# Fitting an antibody Fv to a CobW C-terminal domain

The chemical problem at this site was to cover a patchwork: nonpolar side chains on helices and strands, a proline-rich loop with exposed backbone, and charged arginines close by. The target was a CobW C-terminal domain-containing protein from Cyanobacteriota. Every structure and effect on binding was computed, not measured, and reflects how a structure prediction model judged the interface.

Target sequence: MTGEYNTLLPTQQNEKAQIWIIGTREQVVHLINECYVKRLASDRAKFTPIVPAPFATGKVMTVLMR

Starting Fv: VH: QVQLVQSGAEVKKPGSSVKVSCKASGGSSITLVISWVRQAPGQGLEWMGWILPALGIANYAQKFQGRVIITADESSNTAYMELNSLKSEDTAVYYCAKIVQDFDPDDPNDLALFLDIWGQGTMVTVSS VL: DIVLTQTPLSLPVSLGDQASISCRSSQSLLDSNGYTYLHWYLQKPGQSPKLLIYKVSNRASGVPDRFSGSGSGTDFTLKISRVEAEDLGVYFCSQIDETTITTFGAGTKLELK

A model of the two together, with the target as the first chain:
């Protein structure tokens, strides 16, 4: 059973804006901290764990849901 | 606190498939990343892959690539692991577990990943 | 791939003993930023594994201070200063690095003599 990349989007019934940060680990960490300092996130734990981005070889990703 | 509850034990014949569920409850599941790990009787732990259920993004251990499919249903907060072309050596307890990222407030570059909360396990027995 | 080798595989003890469990990595776990993400889990009989120690030496929430972790590079140790009955089970070392590839040691069974 294979999924299409369309299954990567959130469900329509739970629509929150998503902030995706994709890049090198250093870039992702920097932007998480900048979002925290600039109060886009009240807590850095609001971001998903940093994981490899399977669709972007060699990069990592995190997501904040608003 | 998040709790992970798995589907019940299964007995399968070689060549068939199994689909194990892992339902998250007891908190916000938006930031969950769920890892799947199996343990053959009397043996150690073997990582199979993970999924970010809110987005349906999955990644697989190389050994299982092509045989395992990890999916999620965000509306029910449930992750699934399907293992195809079962063999007797696939007899194991299958666990789901939550990946946690520990964020050090004094060193933002020190980001540990570990498996904090585990499901109760699902025994899958493959026999003729 | 990283291989984690635990010794001993079986560790018979009496209650109140000190116990020491070794985990050796096939390659250094010191990452390019100077961090080491070696963890320990306890699996009690009939239960799922539970996190005990993370980042070599940090106790997880609710873990008594009789448990301590140490080590660097390729050699890591879990110590239990005074073994209690609730400590019996199988101990696994594990690593998850920034690539999220997860490996486990084969386990050390802590059991009564």
């Amino acid at each position: 059973m294979t999924g299409e990349y369309n299954t990567l989007l959130p469900t329509q019934q739970n629509e929150k804006a998503q902030i995706w940060i994709i890049g090198t680990r250093e870039q992702v960490v920097h932007l998480i901290n900048e979002c925290y300092v600039k109060r886009l996130a009240s807590d850095r734990a609001k971001f998903t764990p940093i994981v490899p981005a399977p669709f972007a070889t060699g990069k990592v990703m995190t997501v904040l849901m608003r | 606190q998040v709790q992970l509850v798995q589907s019940g034990a299964e007995v399968k014949k070689p060549g068939s498939s199994v689909k194990v569920s892992c339902k998250a409850s007891g908190g916000s599941s938006i930031t969950l990343v769920i890892s799947w790990v199996r343990q053959a009787p009397g043996q150690g732990l073997e990582w199979m892959g993970w999924i970010l259920p809110a987005l349906g993004i999955a990644n697989y251990a190389q050994k299982f690539q092509g045989r395992v499919i990890i999916t999620a249903d965000e509306s029910s907060n449930t992750a699934y692991m399907e293992l195809n072309s079962l063999k007797s050596e696939d007899t194991a307890v299958y666990y789901c577990a939550k990946i946690v990222q520990d964020f050090d407030p004094d060193d933002p570059n020190d980001l540990a990943l570990f498996l904090d909360i585990w499901g109760q396990g699902t025994m899958v027995t493959v026999s003729s | 791939d990283i291989v984690l080798t635990q010794t001993p595989l079986s560790l018979p003890v009496s209650l109140g003993d000190q116990a020491s469990i070794s985990c050796r990595s096939s390659q250094s776990l010191l990452d390019s930023n100077g961090y080491t993400y070696l963890h320990w889990y306890l699996q009690k009989p009939g239960q799922s594994p539970k996190l005990l120690i993370y980042k070599v030496s940090n106790r997880a929430s609710g873990v008594p201070d009789r448990f301590s972790g140490s080590g660097s590079g390729t050699d890591f140790t879990l110590k239990i200063s005074r073994v209690e009955a609730e400590d019996l089970g199988v101990y696994f070392c594990s690593q998850i690095d920034e690539t999220t590839i997860t490996t486990f040691g084969a386990g050390t069974k802590l059991e009564l003599k």

Numbering is sequential along each chain and follows no antibody scheme. Binder residues are marked heavy or light. Each mutant was made from the running best, initially the starting Fv.

## Heavy T31L + Q101F

Heavy Thr31 in CDR-H1 lay against target Lys46, Phe47 and Thr48. Heavy Gln101 in CDR-H3 contacted target Pro49 and Ile50 and hydrogen-bonded to the Ile50 backbone. The mutations left a far weaker predicted binder, which was discarded. The Fv could not be placed reliably. Phenylalanine cannot supply glutamine's hydrogen bond, a plausible cause, although T31L may have contributed.

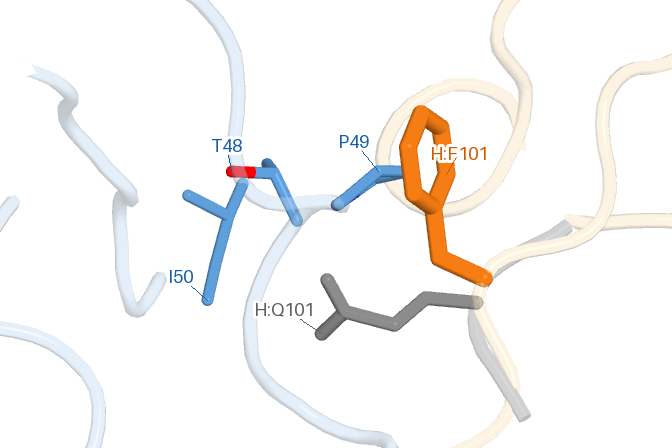
Heavy Q101F, with the old side chain gray, the new one orange, and target Thr48, Pro49 and Ile50 blue. Dashes in these pictures mark polar contacts in a single prediction; the description keeps to bonds found in a majority of the models.

## Heavy G56V + P105Q

Neither heavy Gly56 in CDR-H2 nor heavy Pro105 in CDR-H3 touched the target consistently. This pair amounted to a neutral change for modelled binding and was not kept. The valine found no partner and the glutamine only grazed target Arg44, probably too little to matter.

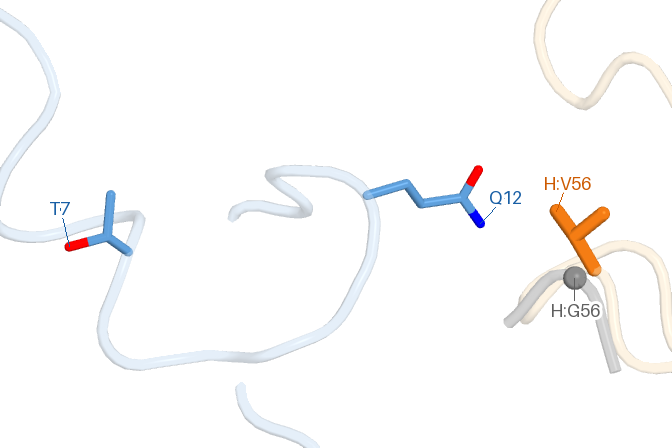
Heavy G56V with target Thr7 and Gln12.

## Heavy I57T + P105L

Heavy Ile57 in CDR-H2 rested on target Pro54 and Met61, while heavy Pro105 had no regular partner. The mutations compromised predicted affinity and were dropped. The threonine lost both contacts, the leucine reached target Arg44, and the Fv shifted, trading contacts elsewhere. That rearrangement made it hard to blame either mutation.

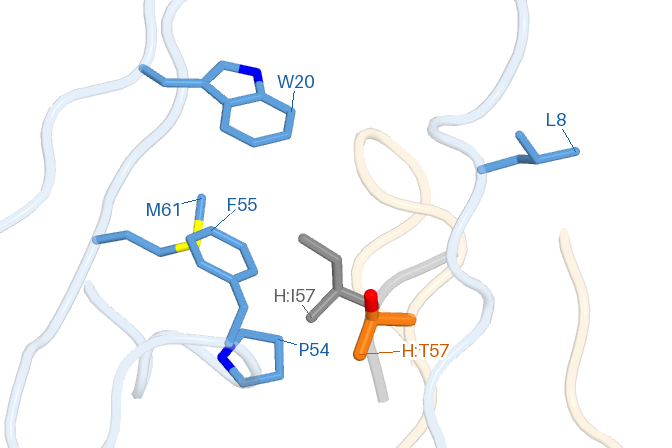
Heavy I57T with target Trp20, Pro54 and Met61.

## Heavy F103I + light T99Y

Heavy Phe103 in CDR-H3 leaned on target Ile32 and Arg44, and light Thr99 in CDR-L3 brushed target Pro52. The mutant was predicted to be an equally good binder, so the running best stood. In a shifted pose, the isoleucine retained only Arg44 and the tyrosine stayed marginal. An aromatic ring at heavy 103 seemed dispensable here.

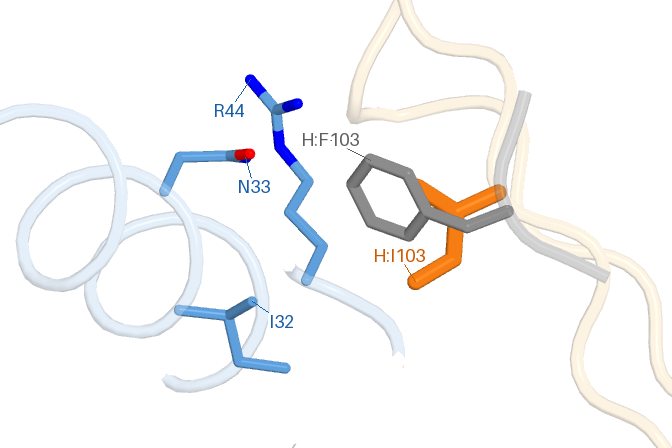
Heavy F103I with target Ile32, Asn33 and Arg44.

## Heavy F103L + P108S

These mutations replaced heavy Phe103, against target Ile32 and Arg44, and heavy Pro108, which skimmed target Val29, Asn33 and Arg44. They were a downgrade to computed binding and were set aside. No dependable pose emerged. Since isoleucine had been tolerated at heavy 103, either leucine's different branching fitted poorly or losing the proline may have loosened CDR-H3.

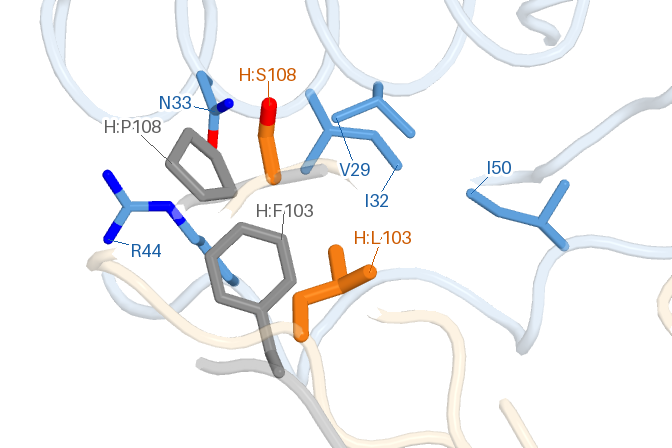
Heavy F103L + P108S with target Val29, Ile32, Asn33 and Arg44.

## Heavy T31N + N109D

Heavy Thr31 contacted target Lys46 through Thr48, whereas heavy Asn109 in CDR-H3 just reached target Arg25 and Val29. The mutations spared predicted affinity but were not adopted. The new asparagine kept only Thr48, the aspartate made no lasting contact, and heavy Phe103 picked up target Ala45. A small polar replacement at heavy 31 appeared acceptable.

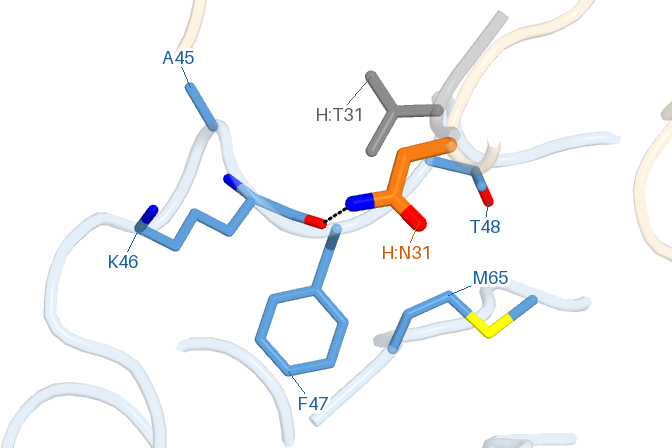
Heavy T31N with target Lys46, Phe47 and Thr48.

## Heavy Q101R + P108R

Heavy Gln101 bonded to the target Ile50 backbone, and heavy Pro108 sat lightly against the target's helices. The two arginines left a weaker binder in the prediction and were rejected. The pose was too uncertain to read. Long cations near target Arg44 could have been unfavorable, as could losing the glutamine's fit or the proline's rigidity.

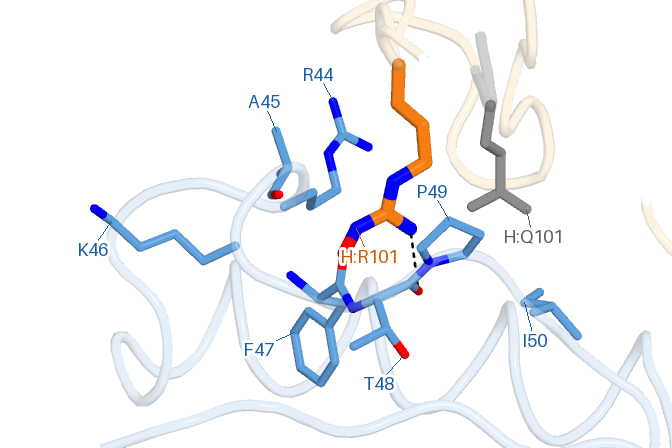
Heavy Q101R with target Arg44, Pro49 and Ile50.

## Heavy T31N + P105E

Heavy Thr31 lay along target Lys46 through Thr48, and heavy Pro105 stood clear. The pair was neutral for expected binding and was not carried forward. The asparagine hydrogen-bonded to the target Lys46 backbone, while target Arg44 gained a salt bridge to the glutamate and a hydrogen bond to the heavy Asp104 backbone. These bonds perhaps only repaid the cost of shedding water.

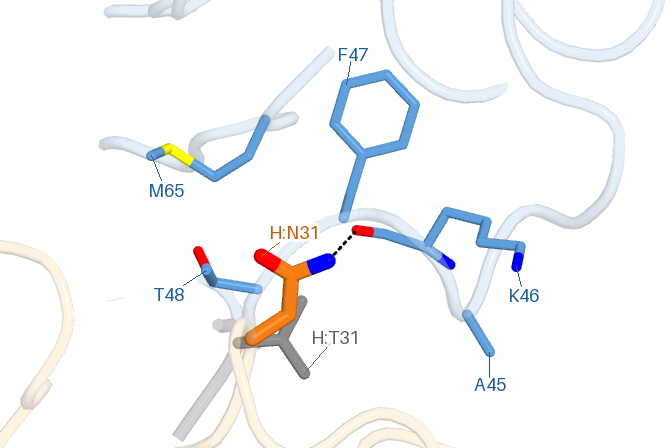
Heavy T31N with target Ala45, Lys46 and Thr48.

## Heavy I99E + L111D

In CDR-H3, heavy Ile99 grazed target Pro49 and heavy Leu111 covered target Val29. The mutations severely compromised predicted affinity and were discarded. The model settled on no convincing arrangement. Both put carboxylates where hydrocarbon had faced nonpolar target residues, so the cost of burying charge was a likely cause.

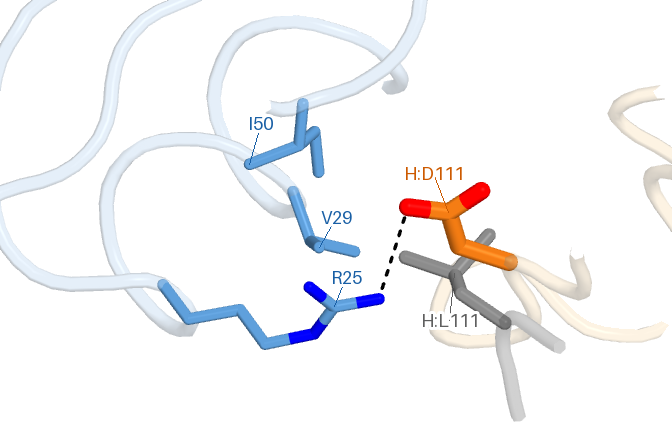
Heavy L111D with target Arg25, Val29 and Ile50.

## Heavy I30L + I57V

Heavy Ile30 in CDR-H1 touched target Met65, and heavy Ile57 touched target Pro54 and Met61. The mutations left a binder modelled as about equally good, and the starting Fv remained the running best. As the pose moved, the leucine added target Lys16 and the valine gave up Met61. Both preserved hydrophobic character, which may explain their tolerance.

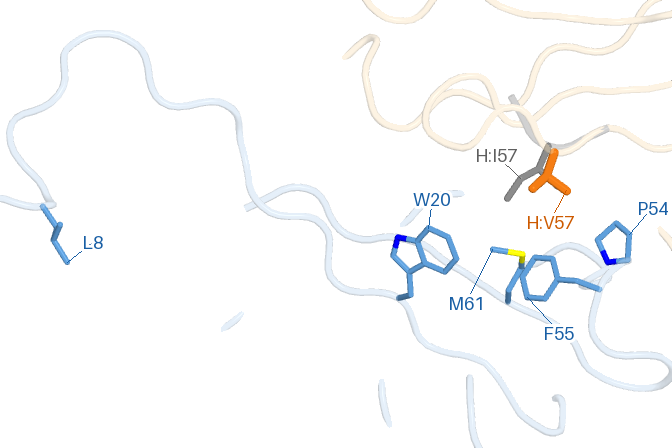
Heavy I57V with target Trp20, Pro54 and Met61.

## Heavy S29I + D102K

Heavy Ser29 in CDR-H1 and heavy Asp102 in CDR-H3 had no persistent target contacts. This mutant was an upgrade to predicted binding and became the running best.

Neither new side chain engaged the target, but the pose changed. Heavy Leu55, Ile99 and Leu111 gained contact with target Met61, Pro49 and Ile50, respectively, while heavy Ile30 left target Met65 and heavy Ile57 left Met61. The benefit was presumably indirect, through loop shape or overall charge.

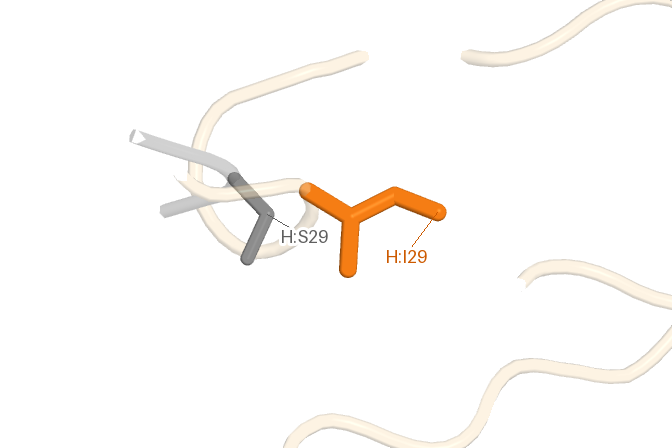
Heavy S29I, with no target residue near enough to draw.

## Heavy A54I + L113R

Heavy Ala54 in CDR-H2 scarcely reached target Gln18, and heavy Leu113 in CDR-H3 brushed target Pro49 and Ile50. The mutations boosted computed affinity and joined the running best.

The isoleucine spread across target Gln18, Val63 and Met65, and the arginine hydrogen-bonded to the target Ile50 backbone. The Fv shifted, giving up hydrogen bonds to target Arg25 and Glu26. Fuller coverage of the strands, the new backbone bond, or both probably outweighed the losses.

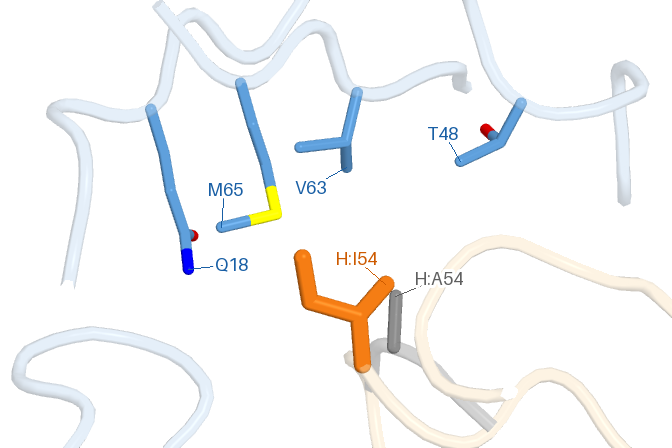
Heavy A54I with target Gln18, Val63 and Met65.

## Heavy I57T + light T100L

Heavy Ile57 now rested only on target Pro54, and light Thr100 in CDR-L3 skimmed target Ile50, Val51 and Pro52. The pair left a stronger predicted binder, which became the running best.

The leucine settled against target Val51, while the new threonine eased away from Pro54. Heavy Glu74 in the framework reached target Pro10 and light Thr99 met target Pro52, although CDR-H2 lost some strand contacts. The leucine's nonpolar fit was an attractive explanation, but it was not isolated. I57T had earlier accompanied a predicted loss, so its partner mutation or the background apparently mattered.

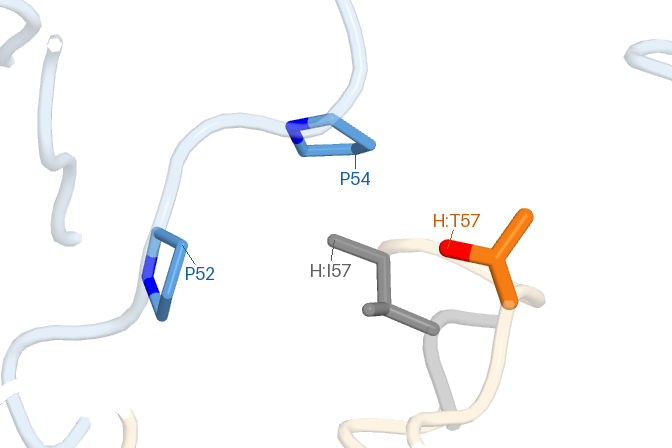
Heavy I57T with target Pro52 and Pro54.

## Heavy I54Q + F103Y

Heavy Ile54 sat on target Val63, and heavy Phe103 on target Ile32 and Arg44. This was a steep downgrade to modelled binding and was dropped. Both replacements kept those contacts, the glutamine adding a hydrogen bond to target Gln18 and the tyrosine reaching target Ala45. Elsewhere, heavy Thr31 left target Thr48, heavy Glu74 left target Pro10, and the heavy Pro108 backbone lost its bond to target Asn33. The contacts hardly explained so large a fall, though burying polar groups may have been costly.

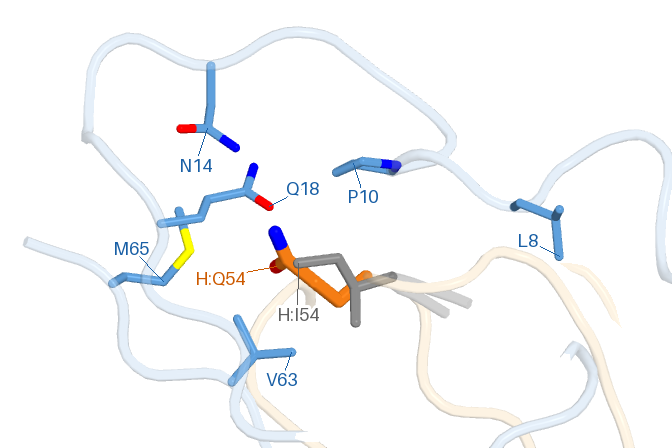
Heavy I54Q with target Gln18, Val63 and Met65.

## Heavy L111F + light T99E

Heavy Leu111 contacted target Val29, and light Thr99 contacted target Pro52. The mutations spared expected affinity and were not retained. The phenylalanine extended to target Arg25 and Ile50 and the glutamate kept Pro52, but the contact with target Pro10 and the bond to target Asn33 were lost. Gains and losses may have cancelled.

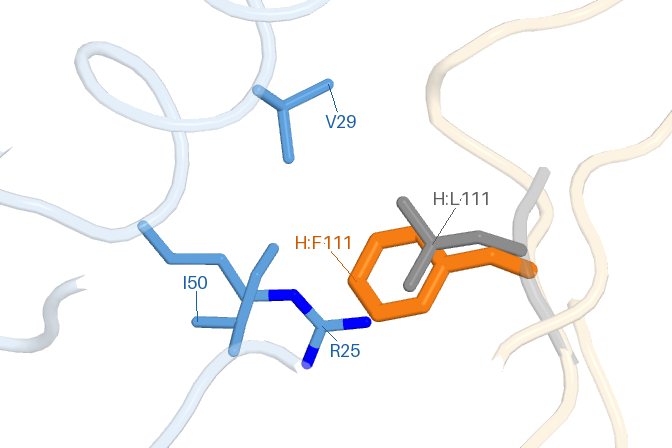
Heavy L111F with target Arg25, Val29 and Ile50.

## The final design and what the target favored

The overall best carried heavy S29I + A54I + I57T + D102K + L113R and light T100L. It was predicted to bind far better than the starting Fv, with a confidently modelled interface.

Final Fv: VH: QVQLVQSGAEVKKPGSSVKVSCKASGGSIITLVISWVRQAPGQGLEWMGWILPILGTANYAQKFQGRVIITADESSNTAYMELNSLKSEDTAVYYCAKIVQKFDPDDPNDLARFLDIWGQGTMVTVSS VL: DIVLTQTPLSLPVSLGDQASISCRSSQSLLDSNGYTYLHWYLQKPGQSPKLLIYKVSNRASGVPDRFSGSGSGTDFTLKISRVEAEDLGVYFCSQIDETLITTFGAGTKLELK

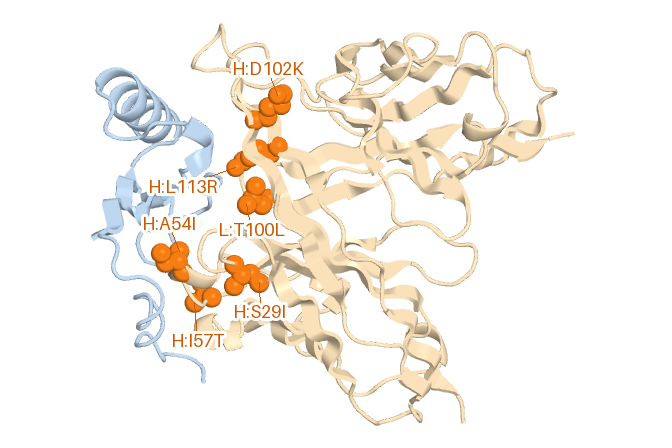
The final complex, with the target pale blue, the binder pale orange, and side chains that differ from the start as orange spheres.

The predictions favored surrounding the target loop from Thr48 to Pro52 with nonpolar side chains, namely heavy Val33, Trp50 and Leu52 and light Leu100. Heavy Gln101 and Arg113 supplied hydrogen bonds to the target Ile50 backbone, and a small polar residue suited heavy 31.

On the strands, the predictions favored aliphatic heavy Ile54 and Leu55 over target Val63, Trp20 and Met61. Against the helices, they accepted phenylalanine or isoleucine at heavy 103 and leucine or phenylalanine at heavy 111, with proline retained at heavy 108. Heavy Ile29 and Lys102 were favored together despite making no steady contact.

Because mutations came in pairs, the warnings are tentative. The predictions argued against acids at heavy 99 and 111, added polarity at heavy 54 and 103, and replacing heavy Gln101 or Pro108. An extra hydrogen bond or salt bridge was no guarantee of better predicted binding.